An antibody Fv against UPF0102 protein SAMN04487977_10139

The surface covered by this antibody Fv lay mainly along a helix and the following loop of its target, UPF0102 protein SAMN04487977_10139 from Spirochaetota. None of these antibodies was made or assayed, and all structures and binding effects were computed.

Target sequence: MNTKQIGDNGENRAVEYLISNGFAIIERNWRTKGGEVDIIAFKNDTIVFVEVKTLPNGTIDMIQRELNYQKRQRIIKTSKRFLLKHRQYSNSYIRFDVIVIDMPGLEPVYHIENAFTE

Starting design: VH: EVQLVESGAEVKKPGSSVKVSCKASGYTFSSYAIHWVRQAPGQGLEWMGGIDLIYDAIYYAQKFQGRVTITADESTSTAYMELSSLRSEDTAVYYCARSIGKLDFGMGVWGQGTTVTVSS VL: QSALTQPASVSGSLGQSVTISCTGTSSDLGILEILSWYQQHPGKAPNLMIYEDDRLSGVSNRFSGSKSGNTASLTISGLQAEDEADYYCSSDTINQWAVFGGGTKLTVL

Residues are numbered sequentially along each chain. Each variant was compared with its parent, the best design up to that point.

The first variant carried light-chain E52Q in CDR-L2. The starting design had no reliably modelled binding position, so Glu52 had no assignable partners. Predicted affinity was lower, and glutamate was retained. The variant could not be placed either, leaving the cost of removing the charge unexplained.

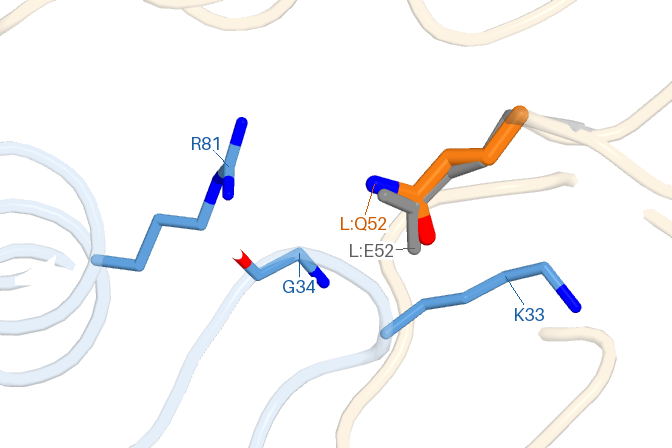
Light-chain E52Q with target Lys33, Gly34 and Arg81, the old binder overlaid on the new pose (old side chain gray, new orange, target blue). Throughout, dashed lines are the polar contacts of just the one model drawn; only those that persist from model to model count as bonds in the text.

Heavy-chain Y55R and F105Y changed two aromatic residues, in CDR-H2 and CDR-H3, whose contacts were likewise unknown. The pair gave higher predicted affinity and was carried forward. In the now defined complex, heavy-chain Arg55 lay against target His86 and Gln88, and heavy-chain Tyr105 against target Arg87. More polar side chains may have suited this polar loop, though neither mutation could be credited alone.

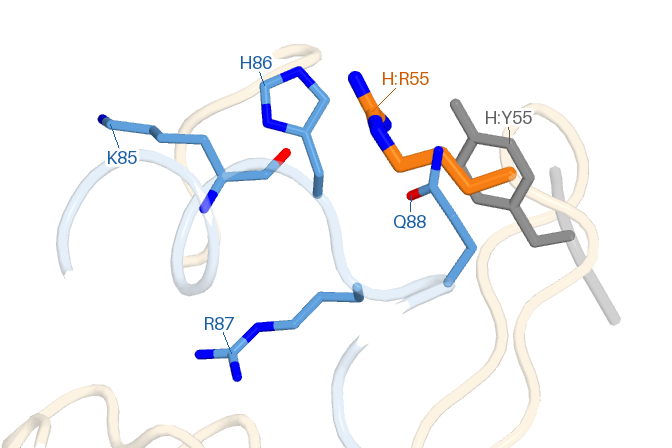
Heavy-chain Y55R with target Lys85, His86, Arg87 and Gln88.

Heavy-chain R55S shortened the side chain that met target His86 and Gln88. Predicted affinity fell, and the binding position became uncertain. Serine was probably too short to reach the loop, and arginine stayed.

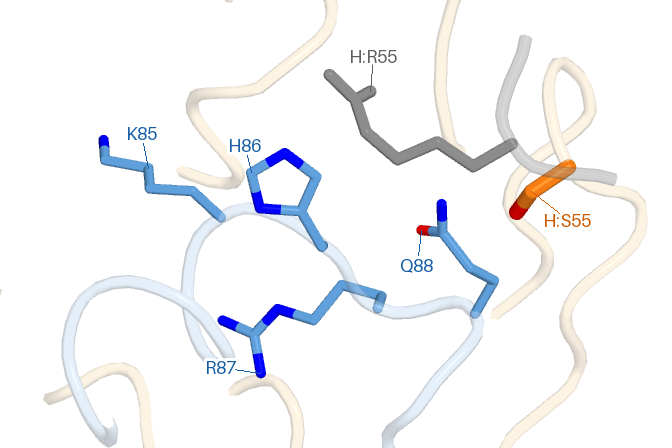
Heavy-chain R55S with target Lys85, His86, Arg87 and Gln88.

In CDR-L3, light-chain W97E replaced a tryptophan resting on target Arg87. Predicted affinity was far lower, with no dependable model of the complex, so tryptophan was kept. Its broad ring probably gave the arginine a surface that an opposite charge could not replace.

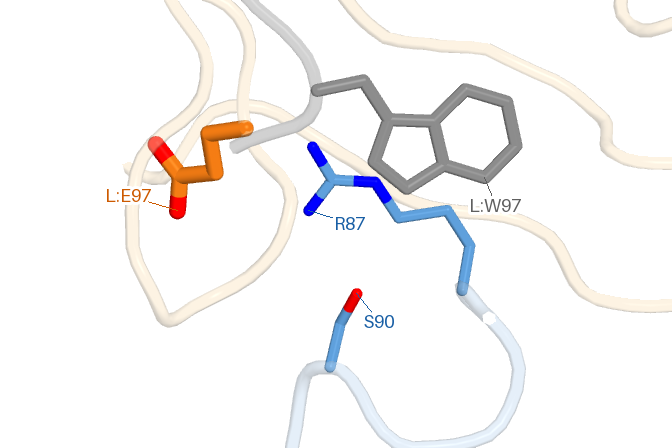
Light-chain W97E, overlaid on the parent's pose, with target Arg87 and Ser90.

Heavy-chain L103P and Y105F altered CDR-H3 residues that touched target Lys85 and Arg87, respectively. This variant had much lower predicted affinity and was set aside. It could not be placed reliably. Proline may have distorted the loop, the tyrosine hydroxyl may have mattered, or both.

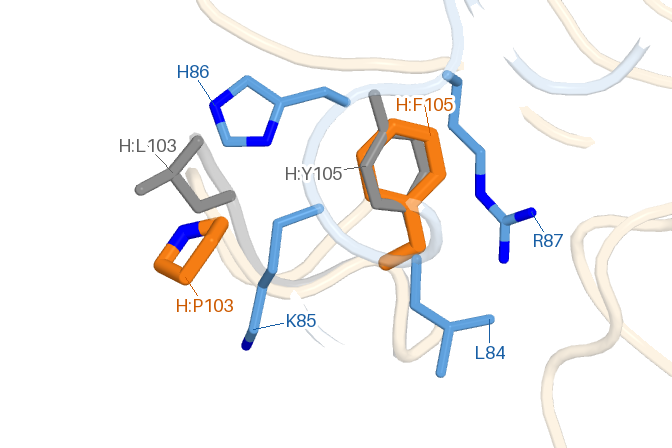
Heavy-chain L103P and Y105F, overlaid on the parent's pose, with target Leu84, Lys85, His86 and Arg87.

Heavy-chain L103Q came with light-chain I94L. The old leucine touched target Lys85, while the isoleucine, in CDR-L3, met target Leu83 and Leu84 and hydrogen-bonded through its backbone to target Arg87. Predicted affinity rose, making this the parent. Heavy-chain Gln103 hydrogen-bonded to target His86, and light-chain Leu94 kept the leucine contacts without the backbone bond. Heavy-chain Tyr105 also reached target Lys85, and light-chain Asp53 formed a salt bridge with target Lys33. The gain could have come from the new polar contacts or a better hydrophobic fit.

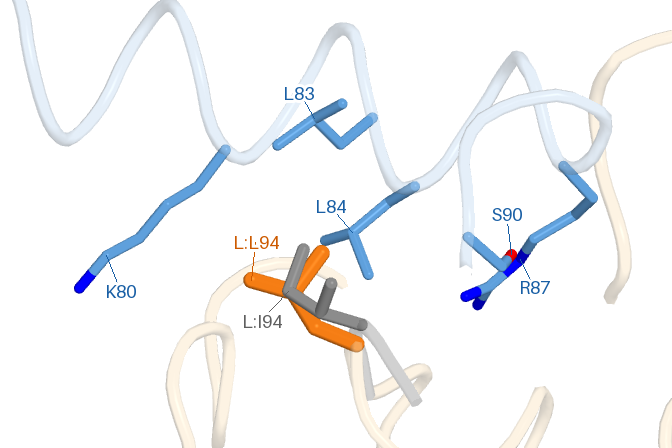
Light-chain I94L with target Lys80, Leu83, Leu84, Arg87 and Ser90.

Heavy-chain R55Q and Y105D replaced the arginine beside target His86 and Gln88 and the tyrosine beside target Lys85 and Arg87. Predicted affinity dropped sharply, and neither mutation was kept. No clear binding position remained. Losing the arginine's reach or the tyrosine's ring could each have weakened the hold on the target loop.

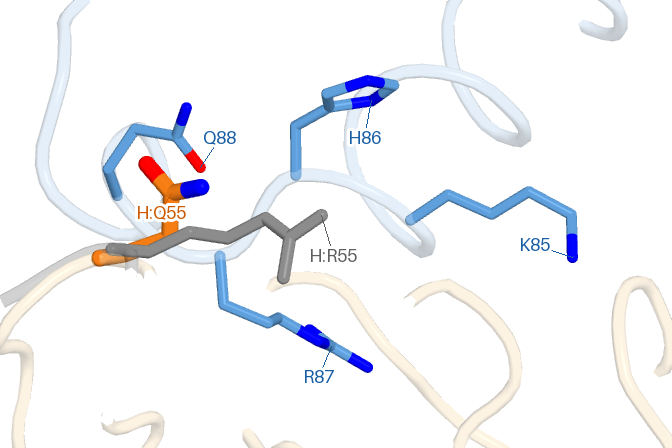
Heavy-chain R55Q, overlaid on the parent's pose, with target Lys85, His86, Arg87 and Gln88.

Heavy-chain Q103N shortened the residue bonded to target His86, while light-chain L29D replaced a CDR-L1 leucine lying against target Lys80. Predicted affinity was essentially unchanged, and the parent stayed. Heavy-chain Asn103 met target Lys85, and light-chain Asp29 only grazed target Lys80. Light-chain Tyr51 and Glu52 gained polar bonds to target Lys85, whereas heavy-chain Arg55, Ala57 and Tyr105 lost some contact. The gains and losses may have cancelled.

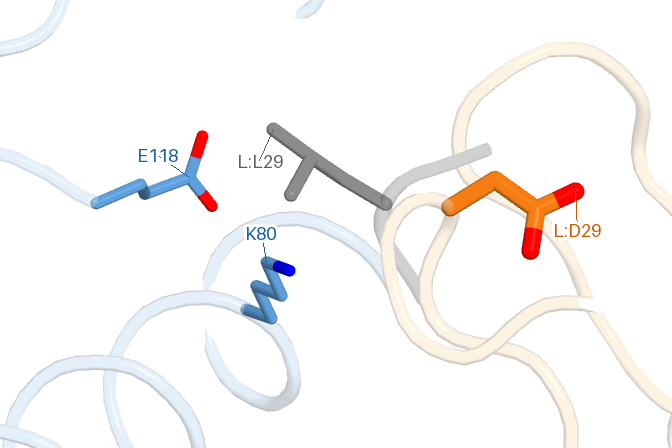
Light-chain L29D with target Lys80 and Glu118.

Light-chain I34G and W97N changed the CDR-L1 isoleucine against target Arg81 and Leu84 and the tryptophan against target Arg87. The result was far lower predicted affinity, and both were discarded. The complex was no longer well defined, plausibly because so much nonpolar surface had gone, although the isoleucine's share could not be separated.

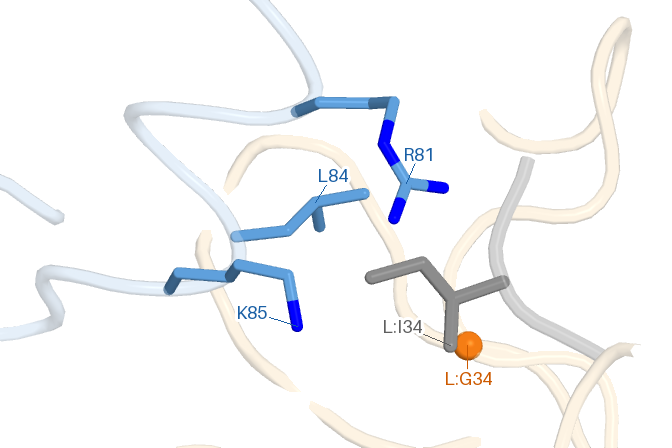
Light-chain I34G, overlaid on the parent's pose, with target Arg81, Leu84 and Lys85.

Light-chain Y51P replaced a framework tyrosine that just brushed target Lys85. Predicted affinity was much lower, the binding position was uncertain, and tyrosine remained. So faint a contact did not explain the loss. Proline, which restricts the backbone and lacks an amide hydrogen, may have disturbed the structure leading into CDR-L2.

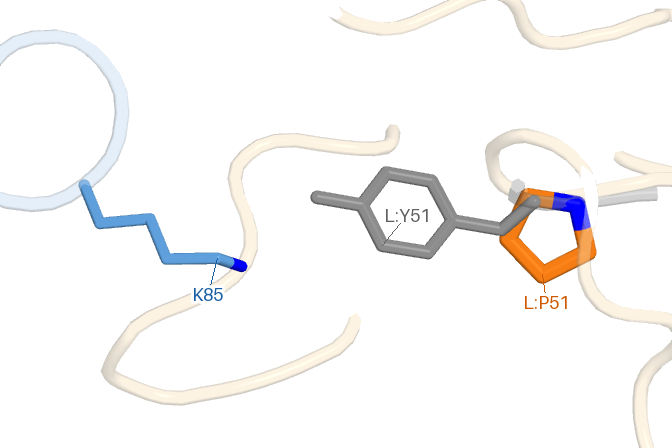
Light-chain Y51P, overlaid on the parent's pose, with target Lys85.

Heavy-chain Y59F removed the hydroxyl from a CDR-H2 ring lying against target Ser90 and Asn91. Predicted affinity stayed about level, and the parent was retained. Phenylalanine made the same contacts, suggesting that the ring sufficed in this setting.

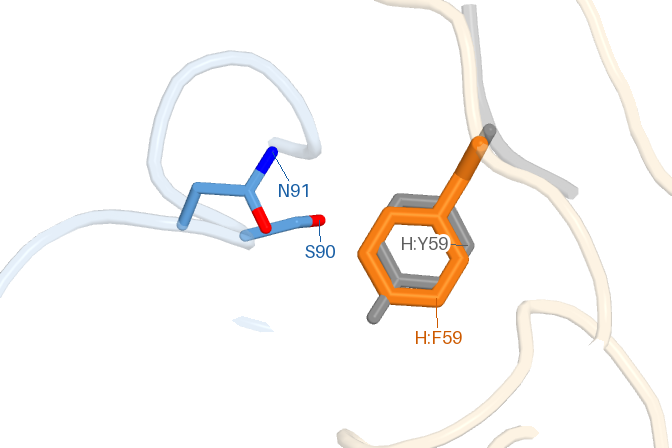
Heavy-chain Y59F with target Ser90 and Asn91.

Nearby, heavy-chain A57L enlarged a side chain that touched target Arg87. Predicted affinity was far higher, and this variant became the parent. The leucine spanned target Arg87 and Ser90, probably filling space that alanine left open. Heavy-chain Arg55 shifted from target His86 to Arg87, and light-chain Leu29 met target Gln73 and Ile76. This resettling may have contributed, even though heavy-chain Gln103 lost its bond to target His86 and heavy-chain Tyr105 left target Lys85.

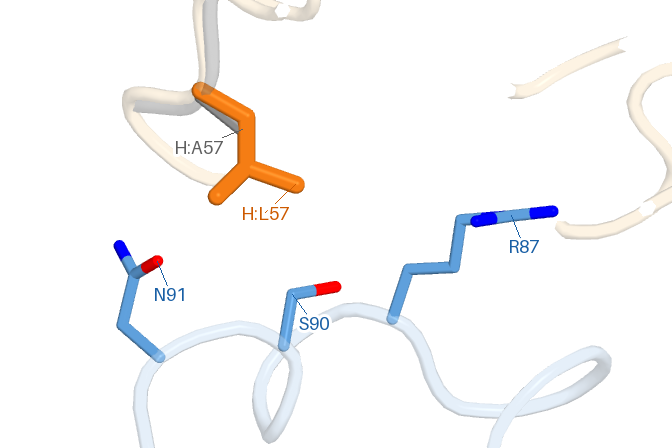
Heavy-chain A57L with target Arg87, Ser90 and Asn91, the old binder overlaid on the new pose.

Light-chain L29P changed the leucine now resting on target Gln73 and Ile76. Predicted affinity fell steeply, so leucine stayed. Proline only skimmed those residues and target Lys77. New polar bonds elsewhere, to target Lys33, Lys85 and Arg87, apparently could not offset the looser packing or a change in loop shape.

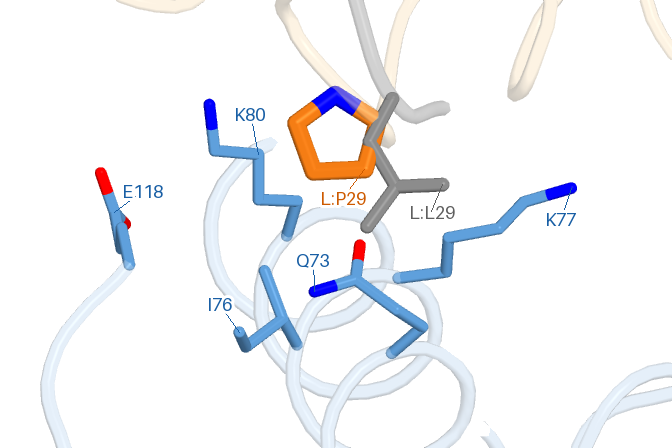
Light-chain L29P with target Gln73, Ile76, Lys77, Lys80 and Glu118.

Light-chain L29I exchanged the same leucine, against target Gln73 and Ile76, for its isomer. Predicted affinity was lower, and the parent stood. Isoleucine lay against target Lys77 instead, and light-chain Asp28 lost its salt bridge with target Lys80. Branching closer to the backbone probably altered how CDR-L1 sat on the helix.

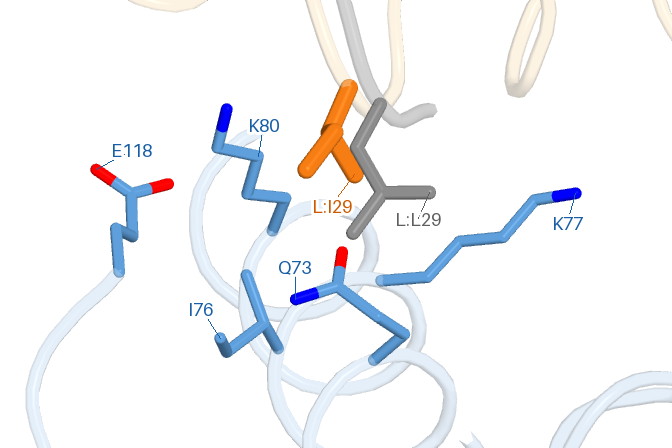
Light-chain L29I with target Gln73, Ile76, Lys77, Lys80 and Glu118.

The best design overall combined heavy-chain Y55R, A57L, L103Q and F105Y with light-chain I94L. It had a confidently modelled interface and far higher predicted affinity than the start.

Final design: VH: EVQLVESGAEVKKPGSSVKVSCKASGYTFSSYAIHWVRQAPGQGLEWMGGIDLIRDLIYYAQKFQGRVTITADESTSTAYMELSSLRSEDTAVYYCARSIGKQDYGMGVWGQGTTVTVSS VL: QSALTQPASVSGSLGQSVTISCTGTSSDLGILEILSWYQQHPGKAPNLMIYEDDRLSGVSNRFSGSKSGNTASLTISGLQAEDEADYYCSSDTLNQWAVFGGGTKLTVL

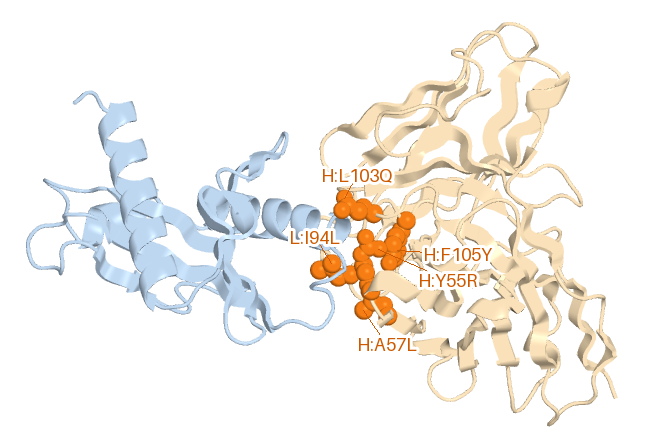
The whole final complex, with the target pale blue, the binder pale orange and side chains that differ from the start as orange spheres.

At the target loop, the predictions favored large side chains around Arg87: tryptophan at light-chain 97, and arginine, leucine and tyrosine at heavy-chain 55, 57 and 105. Single mutations supported the first three, whereas the tyrosine was only varied alongside other changes. Heavy-chain 59 accepted either tyrosine or phenylalanine beside target Ser90 and Asn91, though the tyrosine hydrogen-bonded to both in the final model.

Along the target helix, the favored design combined nonpolar packing with acidic partners. Light-chain Leu29 covered target Gln73 and Ile76, where leucine was preferred once heavy-chain Leu57 was present, and light-chain Ile34 and Leu94 met target Leu84. Light-chain Asp28, Glu33 and Glu52 and heavy-chain Asp104 formed salt bridges with the target's basic patch of Lys77, Lys80, Arg81 and Lys85, though only Glu52 was varied among those acids. The predictions argued against proline at the positions tried, against shrinking the side chains around target Arg87, and against trading its aromatic neighbors for acids on the strength of charge alone.